Scientist: The target is a bacterial leucine rich repeat variant, possibly one domain of it: MFKGGISEEQNKDWFSDYIDAGSEFLDQQSVESIERLSMHAAPRVRRRLAENACCPQAILERLSRDSDAEVRSAVAANPATPVDLVFALALDTDATVRYAMAEDASLPAGVLRLLSRDDNPYVSCRARKTLALLRRKWRRSSEYAGQIIIGFPGTGNADDADHERSA

The starting binder is a nanobody, numbered sequentially along its chain: QVQLVESGGGLVQAGGSLRLSCTASGRTLSIFIMAWFRQAPGKEREFLATVNWDSGSAYYMDSVKGRFTISRDKGKNTVYLQMDSLKPEDTAVYYCTAIVRDFDFILYWGQGTQVTVSS

This is the structural model for those sequences.
Amino acid sequence: MFKGGISEEQNKDWFSDYIDAGSEFLDQQSVESIERLSMHAAPRVRRRLAENACCPQAILERLSRDSDAEVRSAVAANPATPVDLVFALALDTDATVRYAMAEDASLPAGVLRLLSRDDNPYVSCRARKTLALLRRKWRRSSEYAGQIIIGFPGTGNADDADHERSA
Amino acid sequence: QVQLVESGGGLVQAGGSLRLSCTASGRTLSIFIMAWFRQAPGKEREFLATVNWDSGSAYYMDSVKGRFTISRDKGKNTVYLQMDSLKPEDTAVYYCTAIVRDFDFILYWGQGTQVTVSS
Repeated sequence: MFKGGISEEQNKDWFSDYIDAGSEFLDQQSVESIERLSMHAAPRVRRRLAENACCPQAILERLSRDSDAEVRSAVAANPATPVDLVFALALDTDATVRYAMAEDASLPAGVLRLLSRDDNPYVSCRARKTLALLRRKWRRSSEYAGQIIIGFPGTGNADDADHERSA
Repeated sequence: QVQLVESGGGLVQAGGSLRLSCTASGRTLSIFIMAWFRQAPGKEREFLATVNWDSGSAYYMDSVKGRFTISRDKGKNTVYLQMDSLKPEDTAVYYCTAIVRDFDFILYWGQGTQVTVSS
């Protein structure tokens, strides 16, 4: 009895409480339970699953095809998502997905540089701002650690630096 | 410098099938992902499917899953889109794209091939 199965009502209550409270302990759930959550009718539930760092890769692959753009954006932001899937999500038809990715400084620089050339000017402009922020953080971190920042724009290298800076 | 050339488009009756091909060429070609898009008249371009070049793993938007199949032939640097059970709504210009590894990841586009599905 104390090891007994979880009723449907207890299963619902547990999921709502844990997901809404930001529970990150999906690794204690059965594969079957996680699969049911990935097919839940409410996009908020599927999004919370996609946001969980312990979400299995197979589930992230399914959720990358989700009808809801916020679910797909959550997949792109998840550090467990395979990098080739992140690149595929950078091709998403919905500019809101690509824009959410463009503002995410945690994504690989290669993805951000791909997005910096996006046909949608809001996406490409945002990706360039995110890349500029990362460059400033890298420069400050290098100065704090005593590292020399070698000539990017403005160090006197005329050709490439002049084109970027004079624009 | 990568060039993508699509072929296999044309006119087909509803319920029919077409197979699109896209061949990539260029010096030191290192393909990461190839993909298909389409654009119907008066509509935005629509992403359809990708294939990972090394693994062959395919990923589809729900709109085409079950009717369209993406595949690749690494030896020919060619990606395919097999389109079955075609509908007039599938009428569009179909574009091949590739993400290529060249110091960075660069997206290339083909010129497109017309697919027309008559009722």

Where does it sit?

Colleague: On a mostly helical surface. Target F87 and L91 offer hydrophobic contact, while target D84, R113, R117 and D119 offer polar partners. Every structure and binding effect here is computed, not measured.

Scientist: The first trial swaps F to Y at position 32 in CDR1 and F to W at position 105 in CDR3. Both phenylalanines touch target F87, and binder F32 also meets target D84. What's that likely to do to binding?

Colleague: Likely enhance it greatly, so this becomes the baseline. Binder Y32 hydrogen-bonds to target D84, and W105 spans target F87, G110 and R113. The larger ring may bury more surface, though either swap could be responsible.

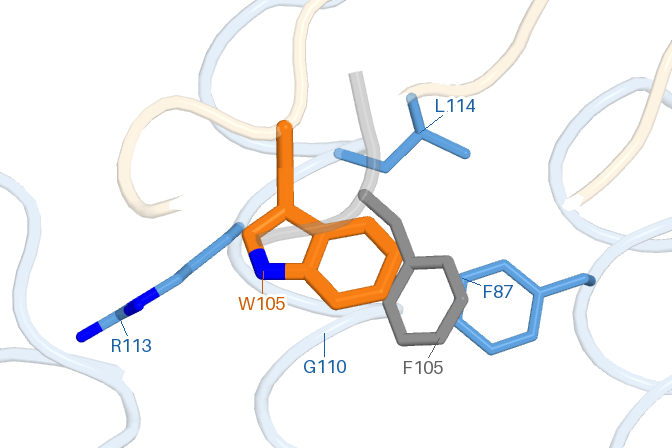
F to W at position 105, old side chain gray and new orange, with target F87, G110, R113 and L114 in blue. These views use one predicted model apiece and draw its polar contacts as dashes; the text counts only contacts that most of the models share.

Scientist: How would you describe the impact of Y to H at position 32, A to S at position 35 and D to G at position 102? The tyrosine meets target D84 and F87, the alanine grazes target L91, and the aspartate has no stable partner.

Colleague: Strongly negative, most likely. No reliable pose emerges. Added polarity near the hydrophobic patch or a floppier CDR3 might contribute.

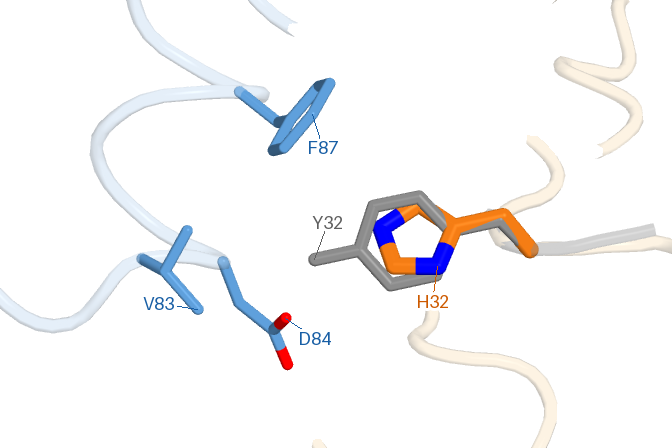
Y to H at position 32, overlaid on the baseline pose beside target V83, D84 and F87.

Scientist: Take Y to M at position 32 and W to H at position 105, where both rings rest against target F87. Is this binder worse than the baseline?

Colleague: Yes, it's predicted to bind far worse, and its placement is uncertain. Methionine isn't aromatic and histidine is smaller than tryptophan, so they may cover that phenylalanine poorly.

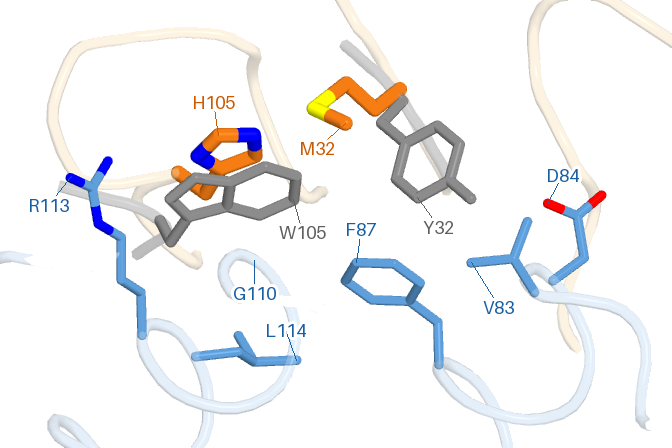
Y to M at position 32 and W to H at position 105, overlaid on the baseline pose near target D84, F87 and R113.

Scientist: Tell me what Y to F at position 32, D to N at position 54 and W to F at position 105 do to affinity. Both rings touch target F87; binder D54, in CDR2, makes no lasting contact.

Colleague: They're predicted to lower it sharply. Binder F32 contacts target V83, D84 and F87 without a hydrogen bond, and F105 reaches only target F87. Undoing the first trial's swaps probably explains the drop.

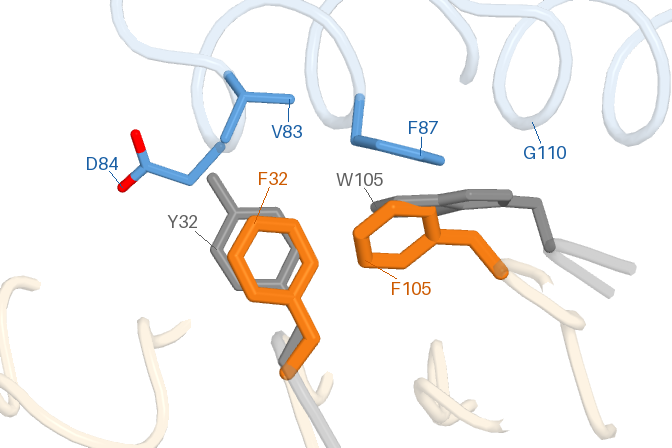
Y to F at position 32 and W to F at position 105 near target V83, D84, F87 and G110, with the old binder overlaid on the new pose.

Scientist: What's Y to F at position 32 with W to S at position 105 likely to do? The tyrosine bonds to target D84, and the tryptophan covers target F87, G110 and R113.

Colleague: Likely diminish binding greatly. Binder S105 touches target G110 and hydrogen-bonds to target R113 but leaves F87. The pose shifts, and binder I99 loses target L91 and L114. A small polar group seems a poor substitute for a broad ring.

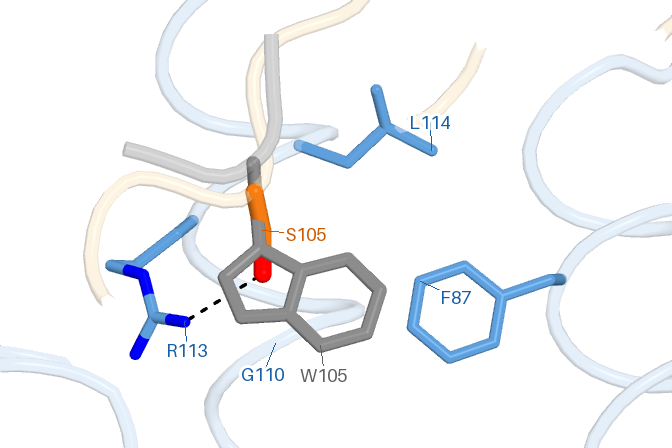
W to S at position 105, with target F87, G110, R113 and L114.

Scientist: In CDR3, I99 nestles against target F87, L91 and L114, and D104 forms a salt bridge and backbone hydrogen bond with target R117. What's the impact of I to P at position 99 and D to Y at position 104?

Colleague: Very negative, most likely, with no dependable pose. Proline may distort the loop, and tyrosine lacks the charge to pair with arginine.

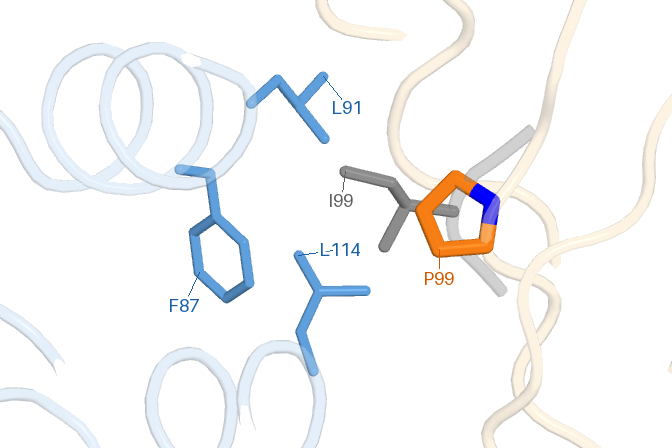
I to P at position 99, overlaid on the baseline pose with target F87, L91 and L114.

Scientist: Is the binder worse after Y to F at position 32 and F to Y at position 103? The tyrosine meets target D84 and F87, the phenylalanine target T155 and G156.

Colleague: Yes, it's expected to bind much worse. One hydroxyl goes and another arrives, but without a trustworthy pose, the contacts can't say which matters.

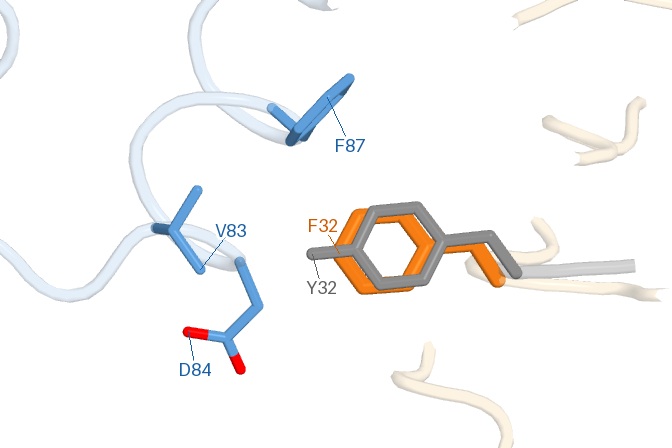
Y to F at position 32, with target V83, D84 and F87.

Scientist: Tell me what L to S at position 29 in CDR1 and S to N at position 57 in CDR2 do to affinity. Neither old residue consistently touches the target.

Colleague: They raise predicted affinity, and both join the baseline. Binder S29 has no steady partner, and N57 just brushes target D84. That aspartate now hydrogen-bonds to binder Y59 instead of Y32 and touches binder I33. The benefit may be indirect, and the Y32 bond looks dispensable.

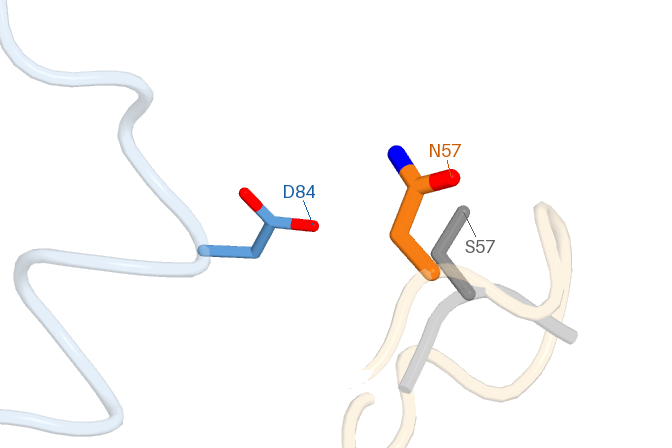
S to N at position 57, with target D84.

Scientist: What are Y to S at position 59 and I to T at position 99 likely to do? The tyrosine lies across target E61, D84, L85 and A88, the isoleucine across target F87, L91 and L114.

Colleague: Likely weaken binding substantially. Binder S59 only skims target R65, and T99 hardly reaches target L114. Both are probably too small to maintain the packing.

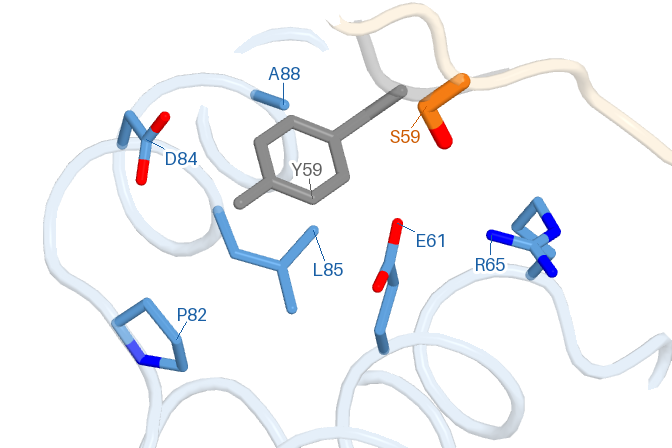
Y to S at position 59, with target E61, R65, D84, L85 and A88.

Scientist: How would you describe A to G at position 35 with L to K at position 107? The alanine grazes target L91, and the CDR3 leucine presses against it.

Colleague: Strongly negative, most likely. Binder G35 loses its light contact. Binder K107 touches target L91 and L114 and pairs with target D118, but sits near target R98, while binder R45 loses its salt bridge to target D119. Repulsion and lost contacts may outweigh the new pairing.

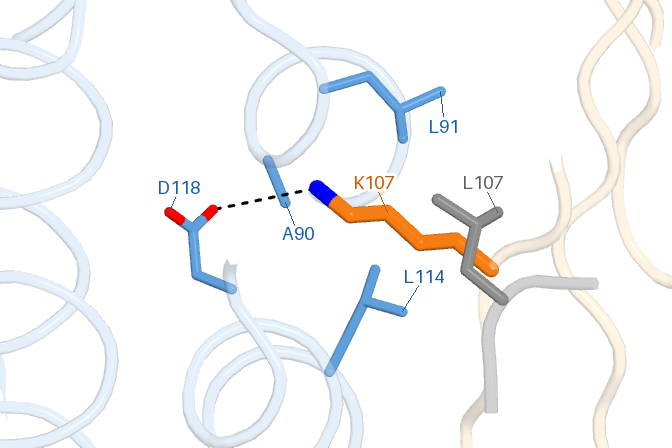
L to K at position 107, with target A90, L91, L114 and D118.

Scientist: Is the binder worse after A to S at position 58 and I to R at position 106? The alanine has no regular contact, and the isoleucine scarcely meets target R117.

Colleague: No, it's predicted to bind about the same, so the baseline stays. Binder S58 finds no partner, and R106 lies against target R117, where like charges may offset the added packing.

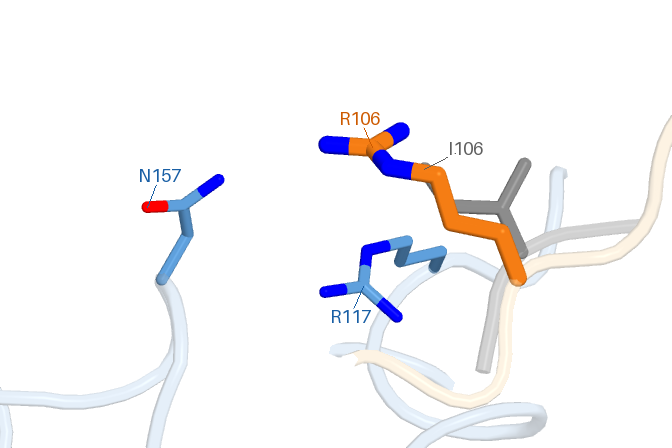
I to R at position 106, with target R117 and N157.

Scientist: Tell me what Y to K at position 32, S to Q at position 55 and D to S at position 104 do to affinity. The old residues respectively touch target F87, graze target D84 and pair with target R117.

Colleague: They lower computed affinity steeply, leaving no convincing pose. Removing both an aromatic contact and a salt bridge is a plausible cause.

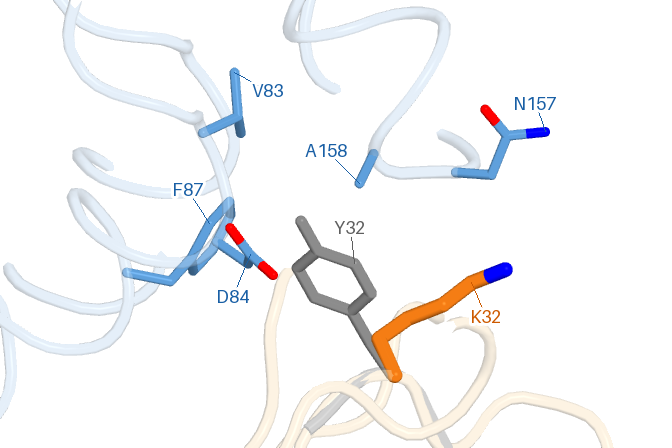
Y to K at position 32, overlaid on the baseline pose near target V83, D84 and F87.

Scientist: What are I to H at position 33, N to K at position 52 and D to Y at position 104 likely to do? The isoleucine contacts target D84 and F87, the asparagine hydrogen-bonds to target D84, and the aspartate pairs with target R117.

Colleague: Likely diminish binding severely. The binder can't be placed reliably, perhaps because packing, a hydrogen bond and a charge pair are disturbed together.

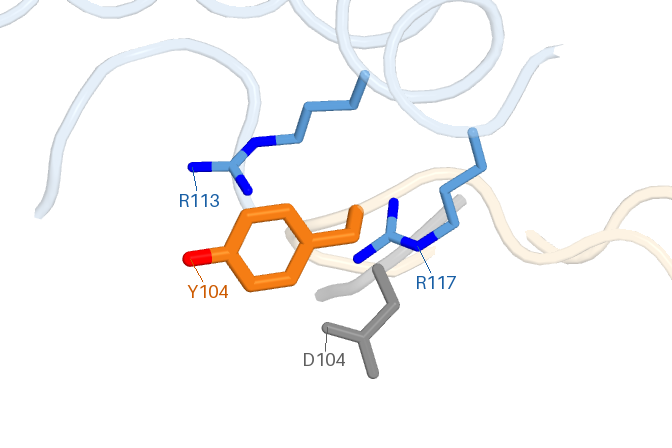
D to Y at position 104, overlaid on the baseline pose with target R113 and R117.

Scientist: What's the impact of D to N at position 54, F to E at position 103 and I to R at position 106? The aspartate lacks a steady partner, the phenylalanine touches target T155, and the isoleucine brushes target R117.

Colleague: Positive, most likely, and all three enter the baseline. Binder N54 and E103 make no stable target contact, R106 rests on target R117 despite their like charges, and binder D104 adds a salt bridge to target R113. That bridge may help, but no single swap can be credited.

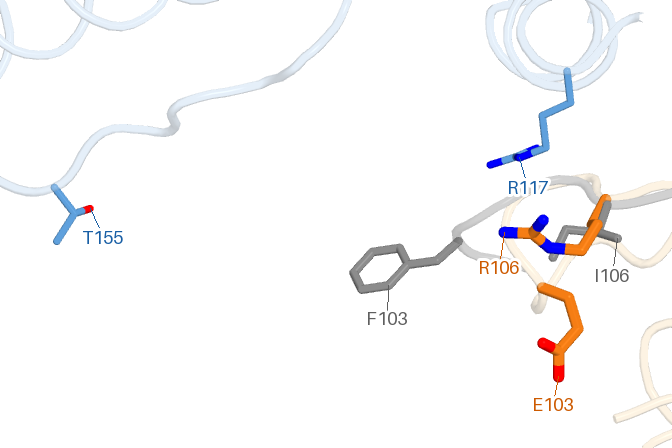
I to R at position 106 and F to E at position 103, with target R117 and T155.

Scientist: Is the binder worse after Y to L at position 32 and A to I at position 35? The tyrosine leans on target F87, and the alanine just reaches target L91.

Colleague: Yes, modelled binding is far worse, with no settled pose. Leucine may not replace the ring, or isoleucine may crowd a tight space.

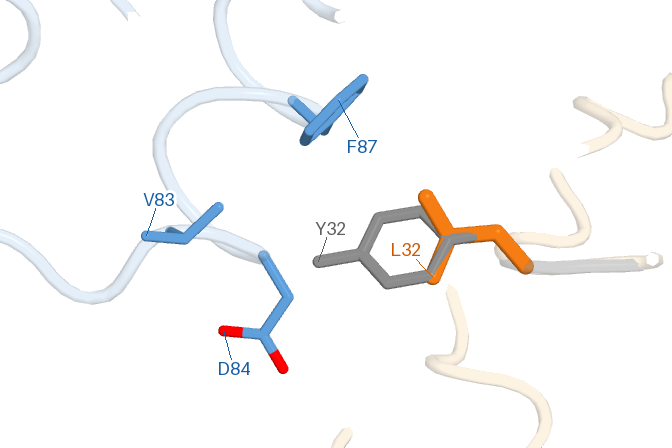
Y to L at position 32, overlaid on the baseline pose beside target V83, D84 and F87.

Scientist: Which design comes out best overall?

Colleague: The one carrying S29, Y32, N54, N57, E103, W105 and R106. It has a confidently modelled interface and is predicted to bind far better than the start: QVQLVESGGGLVQAGGSLRLSCTASGRTSSIYIMAWFRQAPGKEREFLATVNWNSGNAYYMDSVKGRFTISRDKGKNTVYLQMDSLKPEDTAVYYCTAIVRDEDWRLYWGQGTQVTVSS

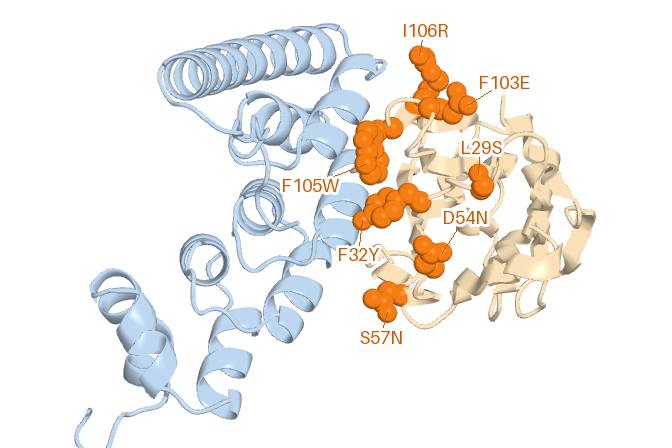
The final complex, target pale blue and binder pale orange, with side chains that differ from the start as orange spheres.

Scientist: So what does this target want from a binder?

Colleague: The predictions favor a covered hydrophobic center with polar partners around it. Binder Y32, I33, I99 and W105 surround target F87, while binder L107 and framework F37 and F47 cover target L91. At the edges, binder N52 and Y59 hydrogen-bond to target D84, binder D104 pairs with target R113 and R117, and binder R45 pairs with target D119.

Since the swaps come in groups, advice on single positions is inference. On the binder, the predictions favor tyrosines at 32 and 59, tryptophan at 105, aliphatic side chains at 33, 99 and 107, alanine at 35 and an acid at 104. There is more freedom at peripheral positions such as 29, 54, 57 and 106. They disfavor shrinking the central side chains, putting charge or proline among them, and removing the acid that faces the target's arginines.